Mutating a minibinder against a family I36 peptidase inhibitor

The target was an Actinomycetes protein of peptidase inhibitor family I36. The site lay along several of its strands and the neighbouring loops, a surface of aromatic, aliphatic and charged side chains.

Target sequence: MRSLTKAATMLLGAAATLAVLPVSPASADNGNNQPGCSRGEICFWWDTGTRFQKQFWYTGNHGGNNFMDGTSVSRLPVQDNARDVTNRDTDCQVRVGNLGNGLWTWVYIPNDGKRYFLSLVNNRNDRHERVGAPGCV

Starting sequence of the 71-residue minibinder: DEKEVVVEFAFERDGNEGPNPRSFLKVLRMMRKAMRTMAGRSPPERREYQRLFRRVEREFMREMRRARRRD

The two are predicted to dock like this:
């Protein structure tokens, strides 16, 4: 059950009018775009450093996303351009996939918060999926 | 896209350097276990997994060399 941060929106019923703007359930990540890889986030890294990263909260396609450079959006696309991933999800493994000629290739990443080289899908990443438990979406 | 190949192995990094060699040993153990469970599989399926395992090894070695150069 991964609802810890998102369940707080139910407790803010009276303040919901003010919280609606900063908390969006439609966001591809937790919506904060802050540097670092926080608990609950799935973080992709452009290179071996920590400068260029993109955080996701849910399963998602990588097309249309750029790496962040601090709080700014960089010119570096995430799709086909990530070397590493860190899975800090509390409940779910993540699989990172490449689709080529009708064939999906998946690399599975445990949710242990460690940084992993994407191996066969490094710089060929198209999508990631949260997996391994019923509520992984 | 009903067709998929599952490669269950990624390599843990040790800081900002190359992939962790201990992670490679874990991958070797997992590949050995996977091959054992495939003993009842057809020869083409076994050969495909063997080819994938060799590719995983090549990607690991390539990344180790890249990180060691300190580009």

All structures and binding outcomes here came from calculation, not experiment. Each step mutated the parent sequence, meaning the best design so far. The starting design had no reliable placement on the target.

Step 1. V5I/F11I was predicted to bind far better. The binder now took a defined position, with Ile5 in its strand packing against target Leu103 and forming backbone hydrogen bonds with Trp104 and Trp106. In the following loop, Ile11 paired its backbone with target Phe117 and rested against Ser119. Isoleucine favours extended backbones, which may have encouraged this pairing, although neither mutation was tested alone. Both were kept.

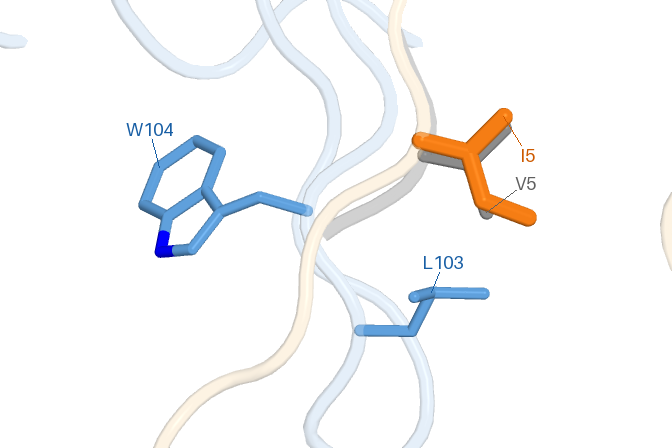
V5I beside target Leu103 and Trp104, with the old side chain gray, the new one orange and target residues blue. Only one of the repeated predictions is pictured each time, with dashes for its possible hydrogen bonds; the description keeps to bonds found in a majority of the models.

Step 2. E12D/E17M was predicted to bind far worse, and no dependable complex emerged. Loop residue Glu12 had formed a salt bridge with target Lys114 and packed against Tyr116, whereas the binder's Glu17 had no lasting contact. The shorter aspartate may have fallen short of the lysine, though the methionine could also have contributed.

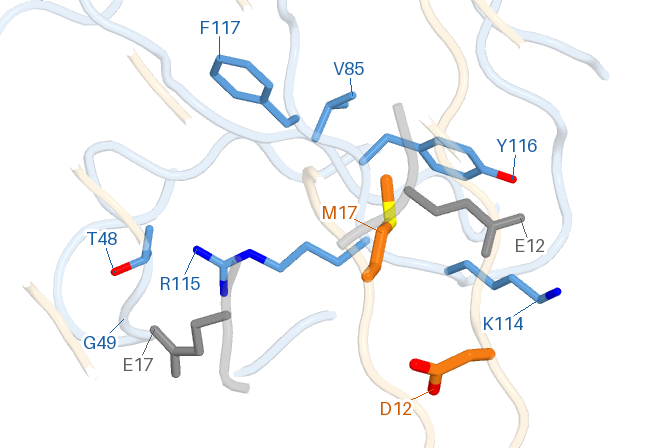
E12D/E17M laid onto the parent's pose, near target Lys114, Arg115 and Tyr116.

Step 3. With I11Q/E59P/E63D, predicted binding was far worse, and the binder lost its defined position. In its second helix, Glu59 had hydrogen-bonded to target Asn122, Glu63 had formed a salt bridge with target Arg83, and both had lain against target Phe117. Proline probably disturbed the helix, but shortening Glu63 or replacing Ile11 may also have mattered.

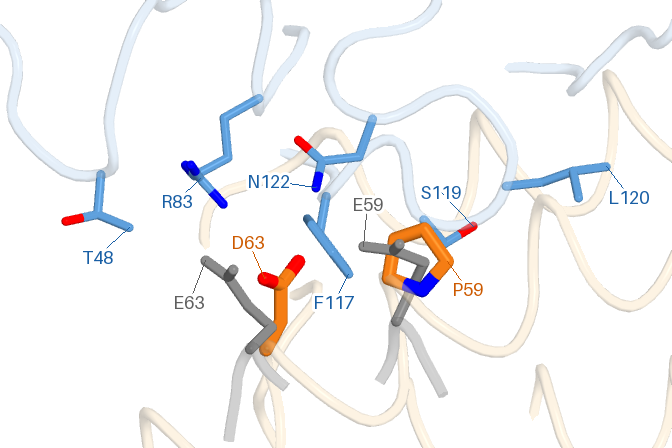
E59P/E63D laid onto the parent's pose, near target Arg83, Phe117 and Asn122.

Step 4. M30A was predicted to bind better and entered the parent sequence. Neither residue at this first-helix position touched the target consistently, so contacts did not explain the gain. Alanine may have suited the binder's own fold.

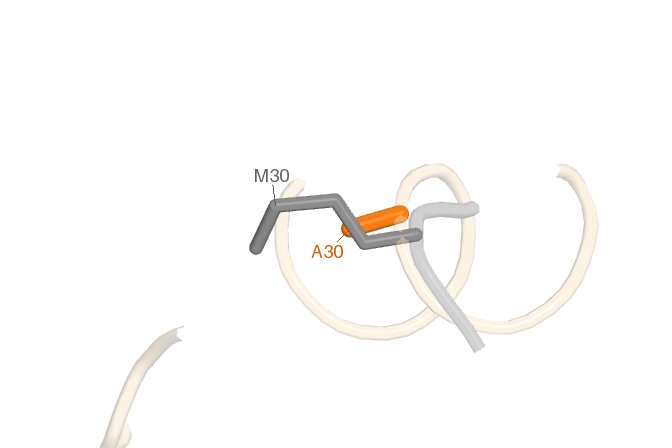
M30A, with no target residue near enough to draw.

Step 5. R55K/E59A was predicted to bind worse. In the second helix, Lys55 still packed against target Leu120 but lacked arginine's hydrogen bond to its backbone. Ala59 likewise stayed against target Phe117 and Ser119 but lost the bond to Asn122. Packing alone apparently could not replace these polar interactions.

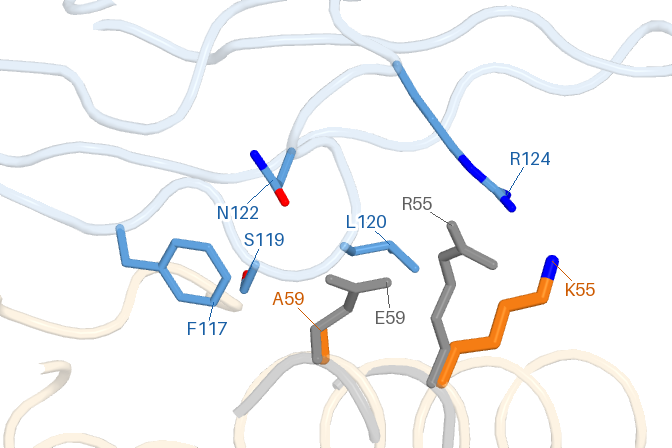
R55K/E59A with target Phe117, Leu120, Asn122 and Arg124.

Step 6. F9Y made predicted binding worse. Loop residue Phe9 had only grazed target Val107 and Tyr108, and tyrosine did the same while also brushing Pro110. Such marginal contacts left the cost of the added hydroxyl unexplained.

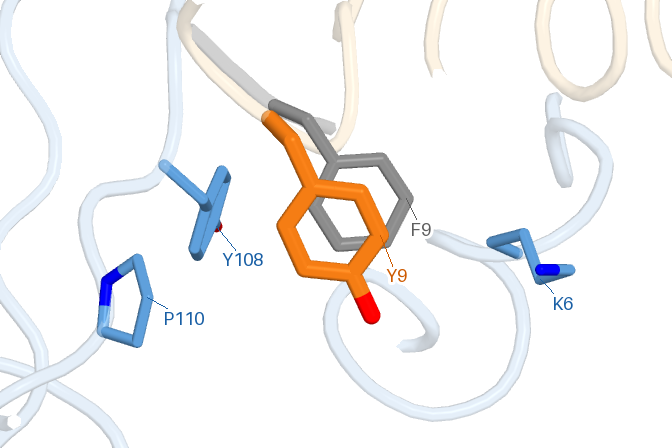
F9Y near target Tyr108 and Pro110, with the old binder laid onto the new pose.

Step 7. R66Y was predicted to bind worse. Arg66, in the second helix, had formed a salt bridge with target Asp47 despite lying near the positive Arg83. Tyrosine hydrogen-bonded to Asp47 and packed against target Thr48 and Arg83. The charge pair was apparently worth more than the new packing and the relief from repulsion.

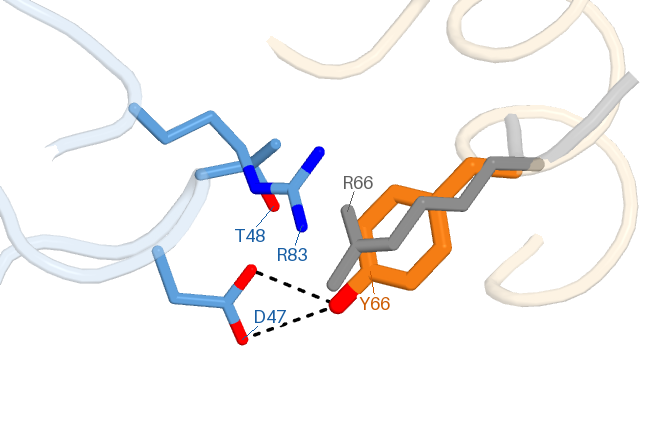
R66Y with target Asp47, Thr48 and Arg83.

Step 8. F60W/E63Q/R66E was predicted to bind far worse and could not be placed reliably. It removed the charges that had paired with target Arg83 and Asp47, and Glu66 may have repelled that aspartate. The binder's Phe60 had only skimmed target Phe117, and the effect of enlarging it could not be separated.

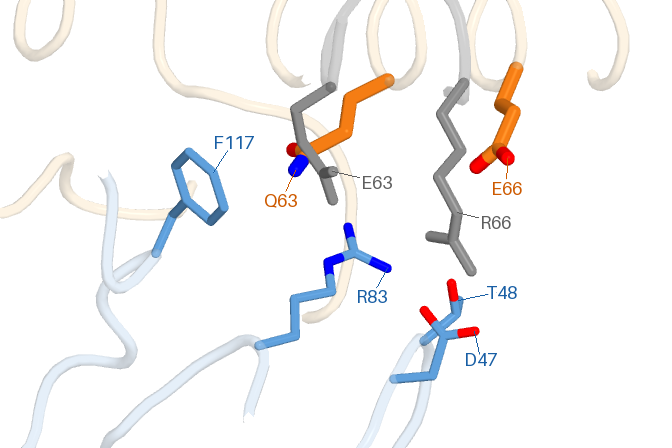
E63Q/R66E with target Asp47, Arg83 and Phe117.

Step 9. A10P/V27Q was predicted to bind better, and both mutations were carried forward. Loop residue Ala10 had bonded to the backbone of target Tyr108 and touched Tyr116. Proline, which has no amide hydrogen, gave up that bond but nestled against target Ile109, Pro110 and Tyr116. Gln27, in the first helix, just reached target Ser119, whereas valine had made no steady contact. Elsewhere, the binder's Arg55 gained a bond to the backbone of target Asn122, while some packing was lost. A stiffer, better-seated loop was a plausible but unproven cause.

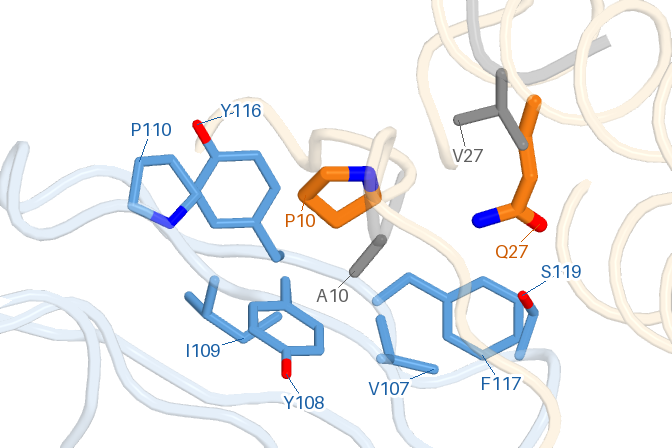
A10P/V27Q with target Ile109, Pro110, Tyr116 and Ser119.

Step 10. For E2L/R55Q, predicted binding was far worse. Binder position 2 stayed at the fringe of the interface. Arg55 had hydrogen-bonded to the target backbone at Ser119, Leu120 and Asn122, whereas glutamine merely brushed target Arg124. Losing the long, hydrogen-donating arginine was the likelier cause.

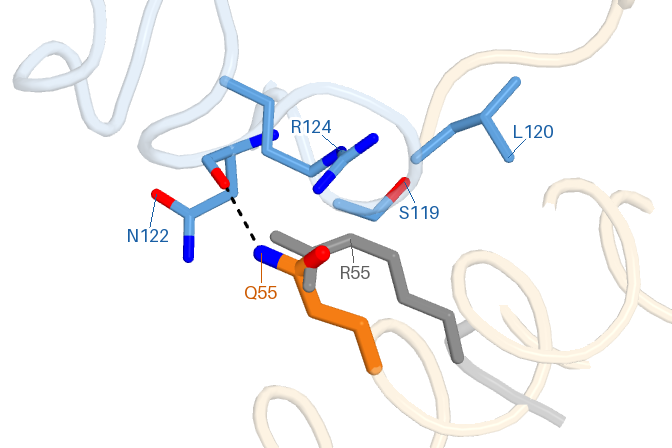
R55Q with target Ser119, Leu120, Asn122 and Arg124.

Step 11. K3F/R13Q was predicted to bind far worse. In the strand, Phe3 packed against target Leu103, which lysine had only grazed. In the loop, Gln13 kept the backbone bond to target Arg115 but lost arginine's salt bridge with Asp84 and its packing against Thr48 and Phe117. Other contacts shifted both ways, but these losses may have dominated.

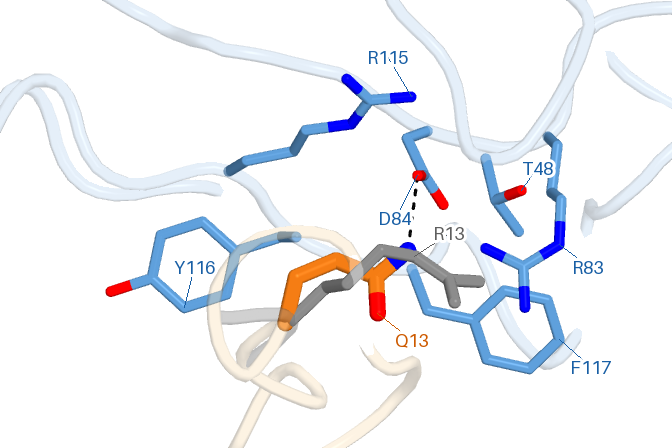
R13Q with target Thr48, Asp84, Arg115 and Phe117.

Step 12. E2M/I5N/R13N was predicted to bind far worse, leaving no convincing binding mode. The binder's Glu2 had been peripheral, but Ile5 had lain against target Leu103 and Thr105. A polar asparagine probably suited that patch poorly, and Asn13 had no charge to offer target Asp84.

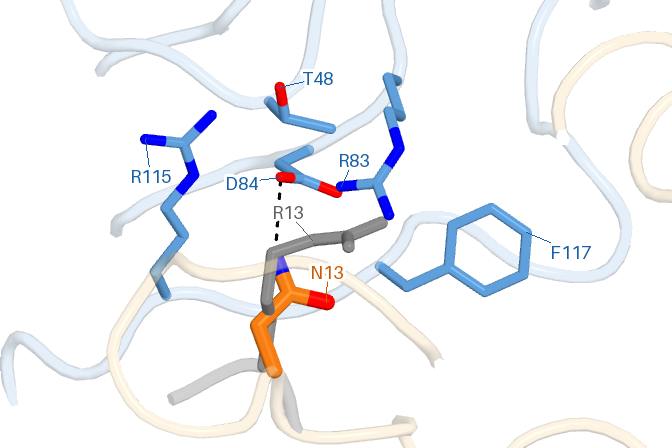
R13N with target Asp84, Arg115 and Phe117.

Step 13. E59Y/R66Q made predicted binding far worse and the binder's position uncertain. In this parent sequence, Arg66 merely sat near target Arg83, while Glu59 still engaged target Phe117, Ser119 and Asn122. The bulky tyrosine was therefore the stronger suspect, though it was not tested alone.

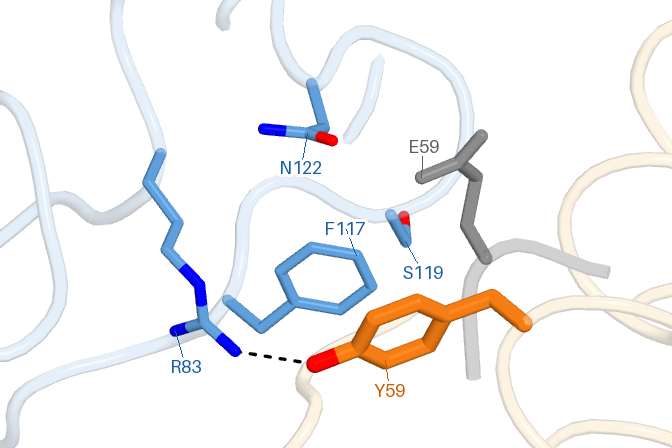
E59Y with target Phe117, Ser119 and Asn122.

Step 14. L52Q/F60W/E63Q was predicted to bind far worse, again without a dependable complex. Leu52, in the second helix, had packed against target Thr105 and Leu120, and glutamine made that position polar. F60W/E63Q had also appeared in step 8, suggesting that the larger ring or the lost salt bridge to target Arg83 contributed.

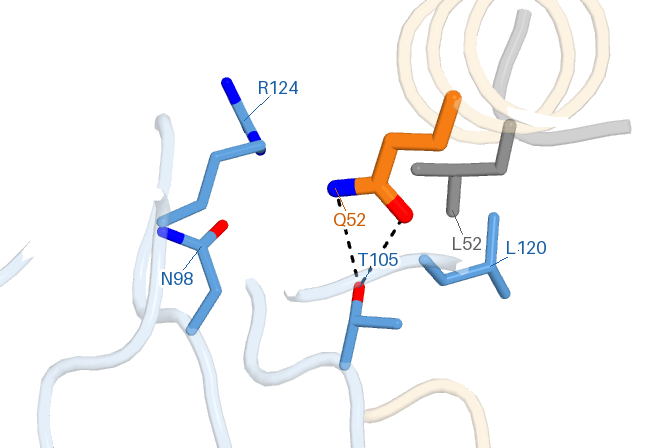
L52Q with target Thr105, Leu120 and Arg124.

Step 15. E4Q/L52F/E59D was predicted to bind far worse. In the strand, Gln4 stayed against target Trp104 and Trp106 but lost the salt bridge to Arg95 and the hydrogen bond to Trp106. Phe52 touched target Leu120 but no longer Thr105, and Asp59 retained only target Phe117, losing Ser119 and Asn122. Charge, bulk and reach could each have played a part.

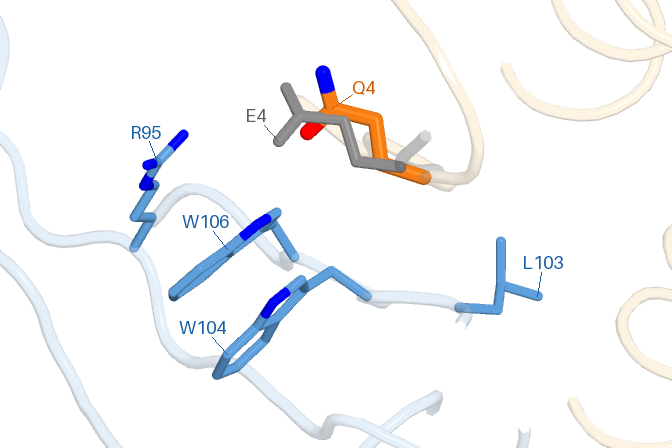
E4Q with target Arg95, Trp104 and Trp106.

Step 16. V6N/E8K/L52A was predicted to bind better and became the parent sequence. In the strand, Asn6 kept valine's packing against target Tyr108 and added a hydrogen bond to it. Loop residue Lys8 lay against the same tyrosine, which glutamate had scarcely reached. Ala52 kept contact with target Leu120 but not Thr105. Fuller engagement of Tyr108 may have helped, as may new packing elsewhere, even though the binder's Arg55 lost its bonds to target Leu120 and Asn122.

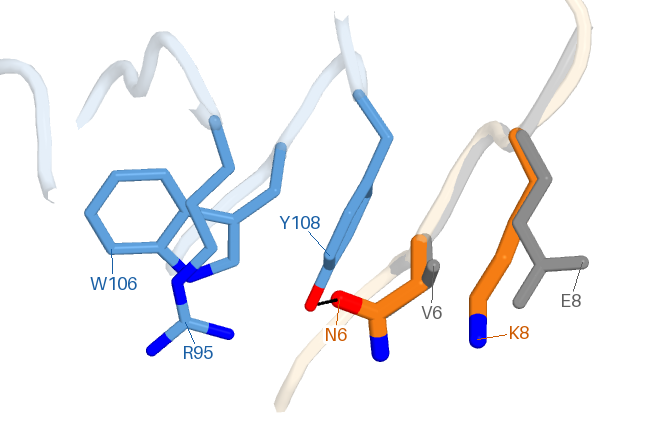
V6N/E8K with target Arg95, Trp106 and Tyr108.

Step 17. S23D/R41A was predicted to bind about as well as the parent sequence and was not adopted. Neither position, in the first helix and a loop respectively, held a target contact before or after, and packing shifts elsewhere had little net effect.

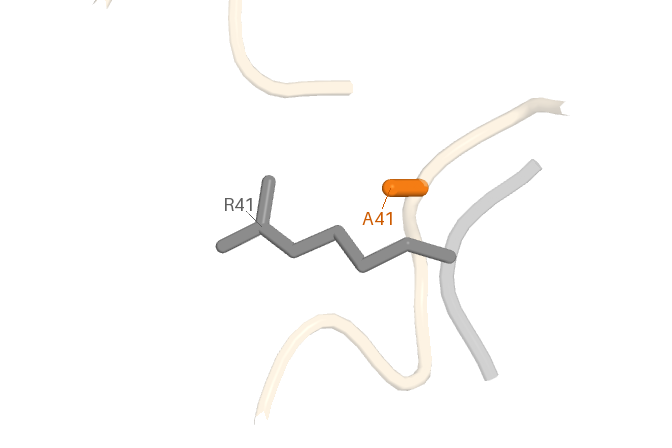
R41A, with no target residue near enough to draw.

The best design was that of step 16, carrying V5I/V6N/E8K/A10P/F11I/V27Q/M30A/L52A. It had a confidently modelled interface and was predicted to bind far better than the start.

Final sequence: DEKEINVKFPIERDGNEGPNPRSFLKQLRAMRKAMRTMAGRSPPERREYQRAFRRVEREFMREMRRARRRD

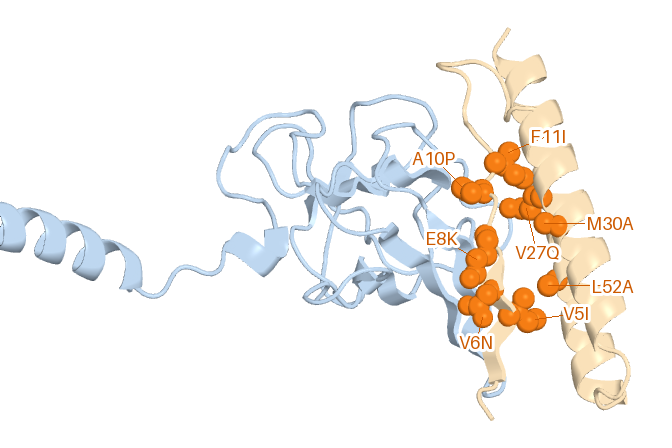
The final complex, with the target pale blue, the binder pale orange and side chains that differ from the start as orange spheres.

For this target, the predictions favoured a binder strand paired with the target backbone from Trp104 to Tyr108. That strand carried an acid at position 4 for target Arg95, a branched hydrophobic residue at 5 for Leu103 and a hydrogen-bonding residue at 6 for Tyr108. In the binder's loop, they favoured proline at 10, isoleucine at 11, glutamate at 12 for target Lys114 and arginine at 13 for target Asp84.

Along the second helix, the preferred set was arginine at 55 beside target Leu120, glutamates at 59 and 63 for target Asn122 and Arg83, and arginine at 66 for target Asp47, with alanine sufficient at 52. The predictions argued against shortening or neutralising these charged side chains, and against proline within that helix, tyrosine at 9 or tryptophan at 60. Most of these preferences came from combined mutations, so they supported the overall pattern more firmly than any single position.